# Side-chain swaps in a nanobody against a bacterial CHC2 zinc finger protein

The starting design was a nanobody (VHH) that sat against a bacterial zinc finger CHC2-type domain-containing protein, using CDR2 and CDR3 to grip a helical face and the loops beside it. All structures and binding effects here were inferred by computation, and none was observed in an experiment.

Target: MPSIDFAWVRSRISIQQVLELMNFQPHRRTGYELRGVCPIHGSTRATSRSFAVNLQKNAFRCFSCGAQGNQLDLWAAVRQQPLYEATVDLCQRLGESITAASLSNASKPAKPDHRVTGRTAT

Starting nanobody: EVQLQASGGGLVQAGGSLRLSCAASGSSIIGITMAWYRQSPGKERELVAKSRGGRTEYADSVKGRFTISNDAAKNTVDLQMNSLKPEDTAVYYCNAFLYVPGRGGYDTLDVWGQGTQVTVSS

In silico complex, binder last:
């Protein structure tokens, strides 16, 4: 498996970009803090504000389910994938490299298997 | 369920143009993030262009040359590729992505079409 430079990826991808990819709709914004419905555990109540995001720190926390972390942890939780696989997926969707060196030919595997399974809607 | 069918690939000389089309069935593409990716041999799959709700984003390598567009009447998302270069040679894939807010990703759509080969000769 190619190595991931997680610090590099966090410097290139903001939590705001992840939230936009998820079509997150905050109920409240105060400065750099957002509040809204947790995208990880969800809620049937549209007024839930248990999910907090700090856009400056690239951090989230849900006061209901206890999930917390940075933007990579958020994507991994939402996709229900291990951090490595979720980070690769996120970088591909946002057009970012997994390292500053752009080592695209390391190990050569692309996600053709994902394409085959992706023909089945979830 | 959603199915995607990509077409329009072929062989073209450098400087030429091609138009790829991704036809969706099983659901309207309205509100869905539609994207084109490409993969060259020995490289990781990379985002080329994406579109949702009239907002578009492009990889830096294709800006000004490629245009993604949708046609709600035909339920298709097209990629117009102009000023093609040999480095644009790849298998091109379309993707439909939708995250359902507040549902914890249970009904997340992430569907891939089959690839269509684009070959740009010098």
């Amino acid at each position: 498996m190619p190595s991931i430079d997680f610090a590099w990826v966090r410097s290139r991808i903001s939590i705001q970009q992840v939230l936009e990819l998820m079509n997150f709709q905050p109920h409240r914004r105060t400065g750099y803090e957002l509040r809204g419905v947790c995208p990880i555990h969800g809620s049937t109540r549209a007024t839930s504000r248990s999910f907090a995001v700090n856009l400056q720190k690239n951090a989230f926390r849900c006061f209901s389910c206890g999930a917390q972390g940075n933007q990579l942890d958020l994507w991994a939780a939402v996709r229900q994938q291990p951090l490595y696989e979720a980070t690769v997926d996120l970088c591909q969707r946002l057009g970012e490299s997994i390292t500053a060196a752009s080592l695209s030919n390391a190990s050569k595997p692309a996600k053709p298997d994902h394409r085959v399974t992706g023909r089945t809607a979830t | 369920e959603v199915q995607l069918q990509a077409s329009g690939g072929g062989l073209v000389q450098a400087g030429g143009s091609l138009r790829l089309s991704c036809a969706a069935s099983g659901s309207s593409i309205i509100g869905i993030t539609m994207a084109w990716y490409r993969q060259s041999p020995g490289k990781e799959r990379e985002l080329v262009a994406k579109s949702r709700g009239g907002r578009t984003e492009y990889a830096d390598s294709v800006k000004g040359r490629f245009t993604i567009s949708n046609d709600a009447a035909k339920n298709t998302v097209d990629l117009q590729m102009n000023s093609l270069k040999p480095e644009d040679t790849a298998v091109y894939y379309c993707n439909a992505f939708l995250y359902v807010p507040g549902r914890g990703g249970y009904d997340t759509l992430d569907v891939w079409g089959q690839g269509t080969q684009v070959t740009v000769s010098s």

Numbering runs sequentially along each chain and follows no antibody scheme.

From CDR2, K50 hydrogen-bonded to the backbone of target R93, while R52 bonded to target N23 and the backbone of E20. From CDR3, N95 hydrogen-bonded to target R93, F97 lay against W75 and R93, Y99 rested on M22, P39 and V78, and D110 formed salt bridges with R79 and R93.

Each mutant carried one swap in the nanobody and was compared with the template, meaning the best design up to that point.

## Along CDR3

V111L lengthened a CDR3 side chain that had no consistent contact with the target. The model said the swap weakened the interface. The mutant had no reliable pose, so contacts could not explain the result, and V111 stayed.

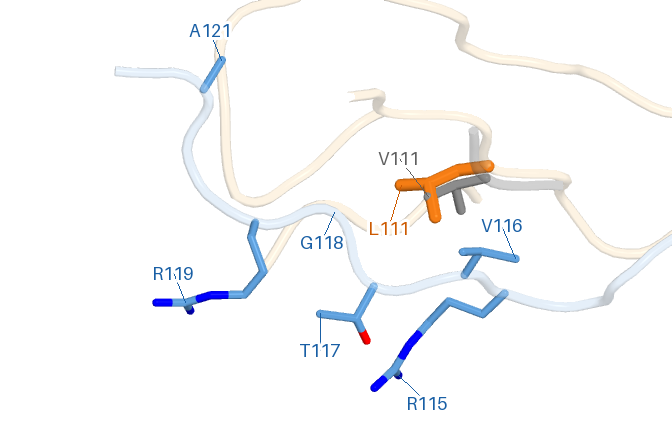
V111L with target R115 to R119 and A121; in the close-ups, the old side chain is gray, the new one orange and the target's residues blue. Each close-up shows one of several predicted models, with close polar atoms joined by dashes; a bond that most other predictions lack is treated as absent in the text.

F97H replaced the phenyl ring that lay against target W75 and R93. Computationally, this mutant bound far less favorably than the template, and it could not be placed with confidence. Histidine is smaller and more polar, so it probably made a poor partner for the tryptophan ring and the arginine's aliphatic stem.

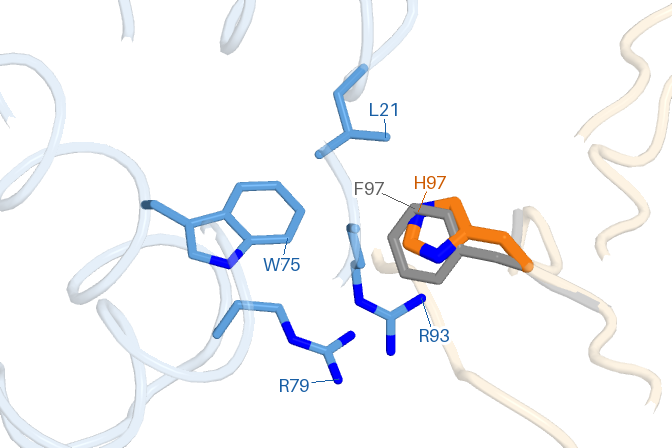
F97H laid onto the template's pose, with target L21, W75, R79 and R93.

P101D put an acid in place of a proline that had no lasting target contact. Were the binder to take it on, the predicted result would be a large loss of binding. No trustworthy pose emerged. The new charge or the freer backbone could have been responsible, and this mutant alone could not separate the two.

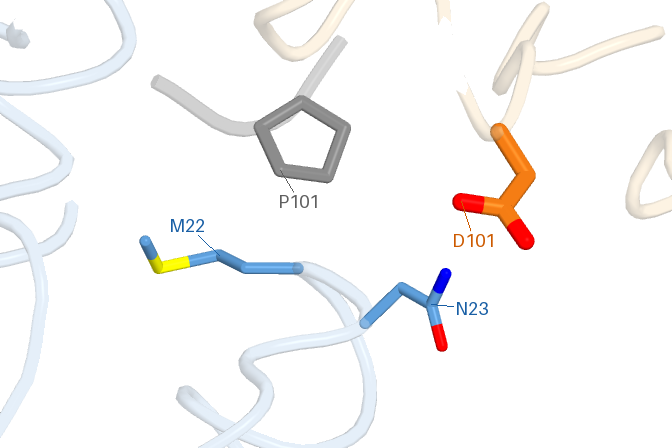
P101D laid onto the template's pose, with target M22 and N23.

Y99H changed the ring that rested on target M22, P39 and V78 and hydrogen-bonded to the P39 backbone. The variant was expected to bind much less tightly than the template. Its placement was uncertain, but those three target side chains are nonpolar, and a small, polar imidazole likely covered them poorly.

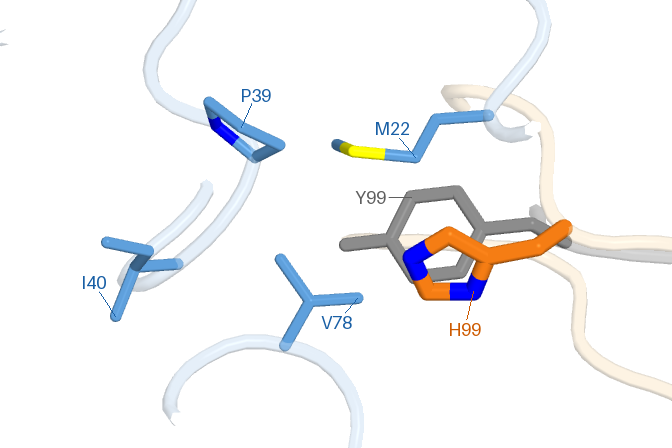
Y99H laid onto the template's pose, with target M22, P39, I40 and V78.

## The contacts around target R93

D110S removed the carboxylate that paired with target R79 and R93, close to the like-charged D89. According to the model, it severely weakened the interface, leaving no dependable pose. Serine cannot form salt bridges, and attraction to the two arginines had apparently outweighed any repulsion from D89.

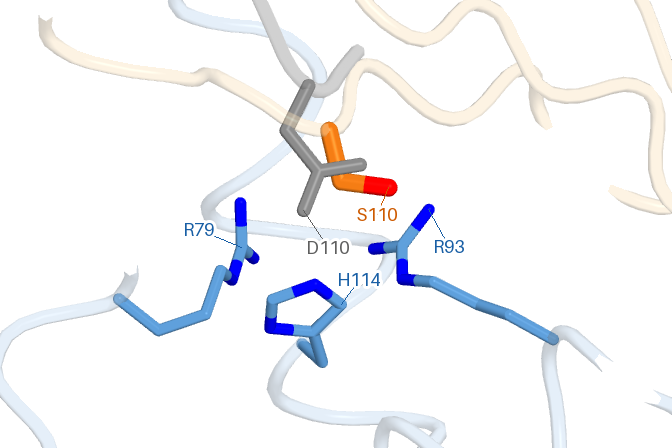
D110S laid onto the template's pose, with target R79, R93 and H114.

F97I traded the ring on target W75 and R93 for a branched aliphatic side chain. In the calculation, the mutant compared very unfavorably with the template and found no convincing pose. Taken with F97H, this suggested that hydrophobicity or aromaticity alone was insufficient, and that the site preferred a broad, flat, nonpolar ring.

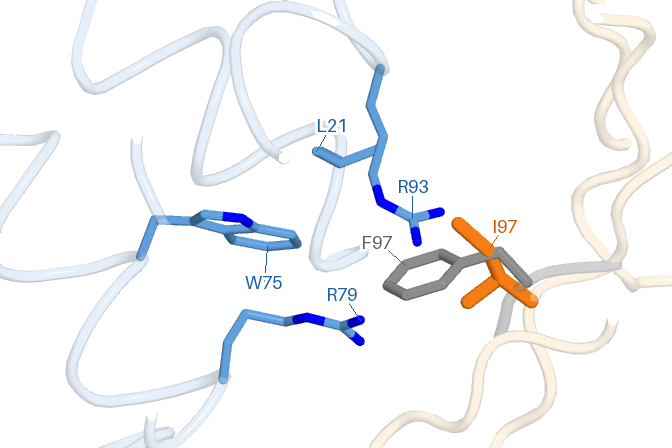
F97I laid onto the template's pose, with target L21, W75, R79 and R93.

K50S shortened the CDR2 lysine that hydrogen-bonded to the backbone of target R93. The predicted result was a loss of binding. The pose was unreliable, but serine was presumably too short to reach that backbone. The starting design remained the template.

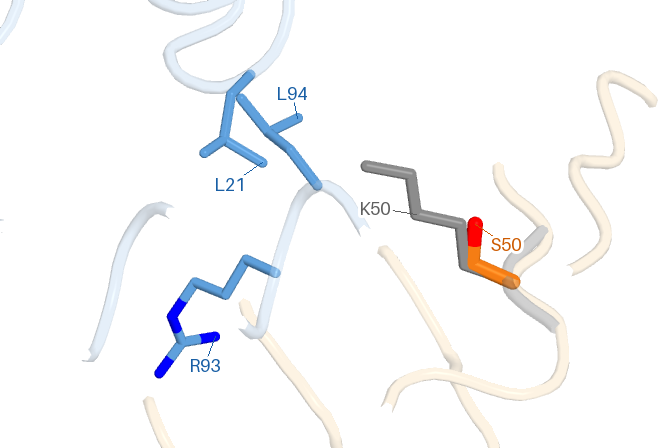
K50S laid onto the template's pose, with target L21, R93 and L94.

## The middle of CDR3

G102S added a small side chain where glycine had only brushed target G42 and S43. This variant was expected to bind about as well as the template. The pose shifted and the serine just grazed S43, so the position seemed to tolerate the addition without gaining from it. The swap was not kept.

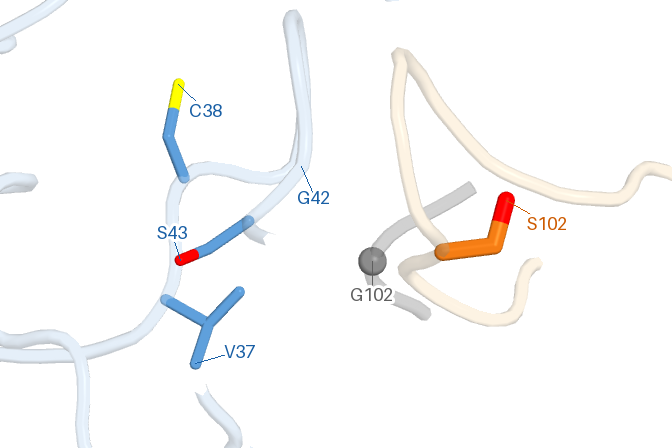
G102S with target V37, C38, G42 and S43.

Y106G removed a large ring that had made only glancing contact with target Q80. The model said this strengthened the interface, and the mutant became the template. In the shifted pose, G106 lightly touched target P39. Such a faint contact hardly explained the gain, though losing bulk and adding flexibility may have let CDR3 settle against the target's loop.

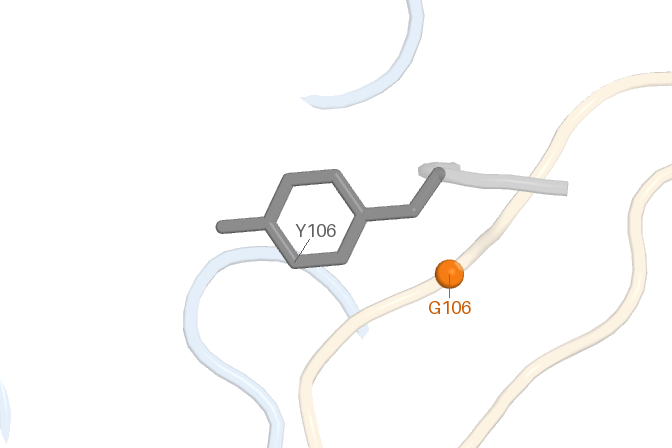
Y106G, with the old binder laid onto the new pose and no target residue close enough to draw.

## The charged side chains facing the helices

D110W, made on the Y106G template, put an indole in place of the acid that bridged target R79 and R93. Computationally, it bound less favorably than the template. The nanobody adopted a different pose, with W110 against target P82 and both salt bridges gone. As with serine, the missing negative charge was the likely cause, and D110 stayed.

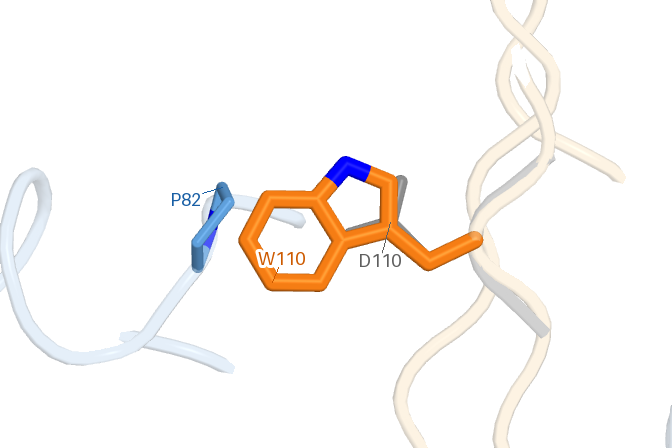
D110W, with the old binder laid onto the new pose and target P82 shown.

K50Y exchanged the lysine bonded to the target's R93 backbone for an aromatic residue. Were the binder to adopt it, binding would be expected to drop. The pose moved, and Y50 only skimmed target R93 and L94. Binder L47 gained packing against target L94 and G95, and binder R55 gained a salt bridge to E20, but these evidently did not compensate. Both replacements pointed to the value of lysine's long, flexible hydrogen-bond donor, so K50 stayed.

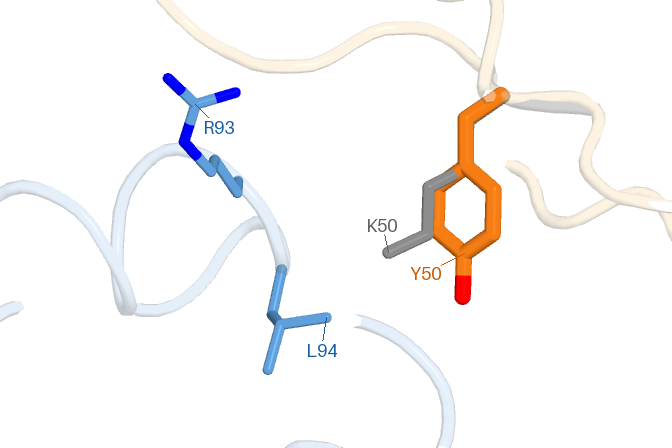
K50Y, with the old binder laid onto the new pose and target R93 and L94 shown.

## CDR3 beside the target's P39 loop

P101N placed a neutral amide at the proline that had lacked a steady contact. The variant was predicted to bind more tightly, and it became the template, carrying Y106G along. With a shift in pose, N101 made light contact with target V37, C38, P39 and G42. An amide can donate hydrogen bonds to backbone carbonyls, which would repel aspartate. That might explain the contrast with P101D, although the two were made on different templates.

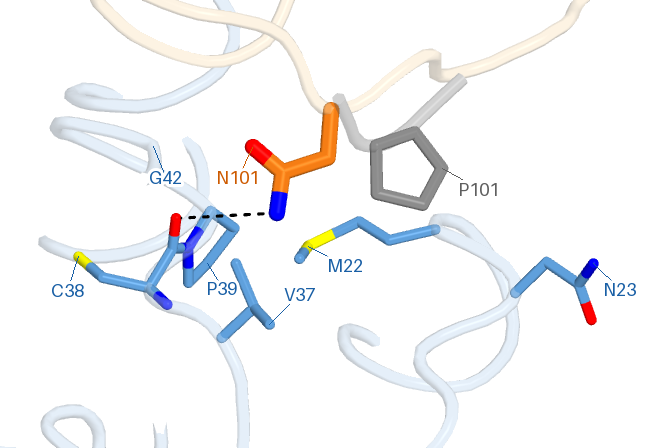
P101N with target M22, N23, V37, C38, P39 and G42.

Y99F removed the hydroxyl from the ring that sat on target M22, P39 and V78 and bonded to the P39 backbone. The model reported a stronger interface, so the swap was carried forward. F99 kept all three packing partners without the hydrogen bond. The pose shifted, also costing binder G105 its backbone bond to target H41 and binder T108 its contacts with R79. A gain despite those losses, together with Y99H, suggested that this patch mainly rewarded a nonpolar ring.

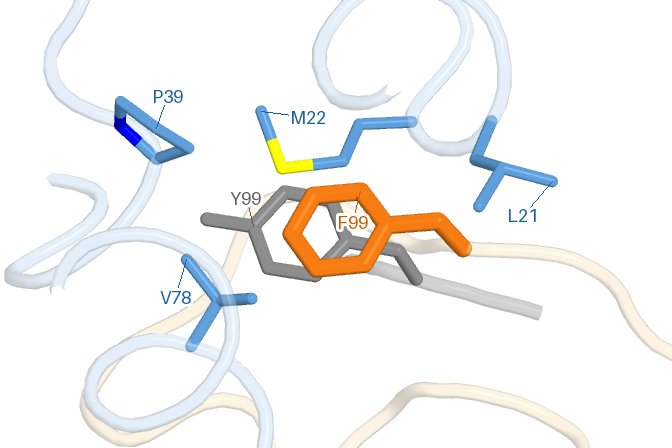
Y99F with target L21, M22, P39 and V78.

D107S removed a charge from a residue with no persistent target contact. Computationally, the mutant bound favorably compared with the template and replaced it. S107 had no steady contact either, but the pose adjusted and three hydrogen bonds appeared: binder N101 to the backbone of target C38, and backbone-to-backbone bonds from binder G105 to H41 and from G106 to P39. The effect looked indirect, perhaps through a CDR3 shape that better matched the target's loop.

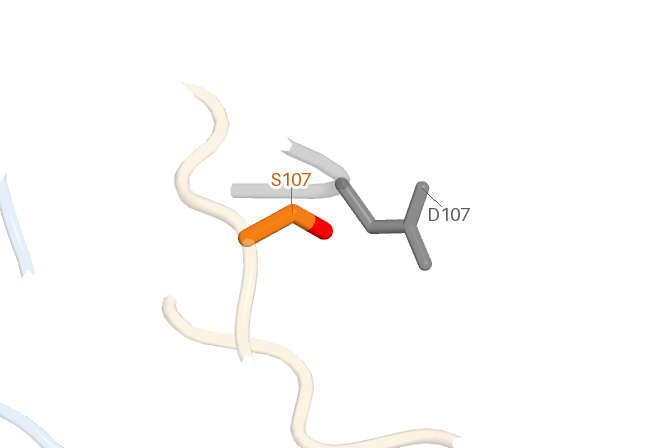
D107S, with no target residue close enough to draw.

## The ring against target W75

F97Y added a hydroxyl to the ring lying on target W75 and R93. The predicted result was a loss of binding, so F97 stayed. Y97 kept that packing and gained a hydrogen bond to the backbone of target L21. However, the pose shifted, and binder R52 lost its packing on N23, N95 its bond to R93, and N101 its bond to C38. Accommodating the hydroxyl probably pulled the nanobody away from contacts worth more than the new one.

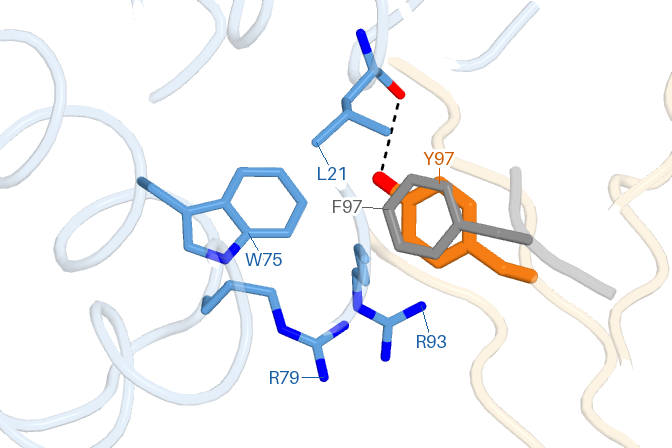
F97Y with target L21, W75, R79 and R93.

## The whole interface

The best design combined Y106G, P101N, Y99F and D107S. It was predicted to bind far better than the starting nanobody, and its interface was modelled with confidence.

Final nanobody: EVQLQASGGGLVQAGGSLRLSCAASGSSIIGITMAWYRQSPGKERELVAKSRGGRTEYADSVKGRFTISNDAAKNTVDLQMNSLKPEDTAVYYCNAFLFVNGRGGGSTLDVWGQGTQVTVSS

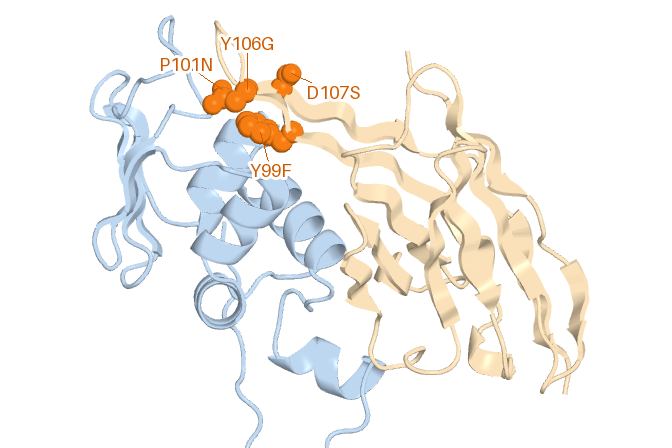
The final complex, with the target pale blue, the binder pale orange and the side chains that differ from the start as orange spheres.

On the helical face, the predictions favored surrounding target R93 with the binder's K50 as a long donor to its backbone, N95 as a hydrogen-bond partner, and D110 as an acid shared with R79. They favored phenylalanine at binder 97, against target W75 and R93, and at 99, against M22, P39 and V78. Binder R52 on target N23, T108 on R79 and framework Y37 on Q92 added contacts, though none was varied.

Along the target's V37 to H41 loop, the predictions favored backbone recognition. Binder N101 bonded to the V37 and C38 backbones, G105 and G106 paired with H41 and P39, and a small, neutral serine at 107 seemed to help indirectly.

The changes they disfavored were histidine or tyrosine at either ring position, isoleucine at 97, aspartate at 101 or 107, tyrosine at 106, leucine at 111, and giving up K50 or D110.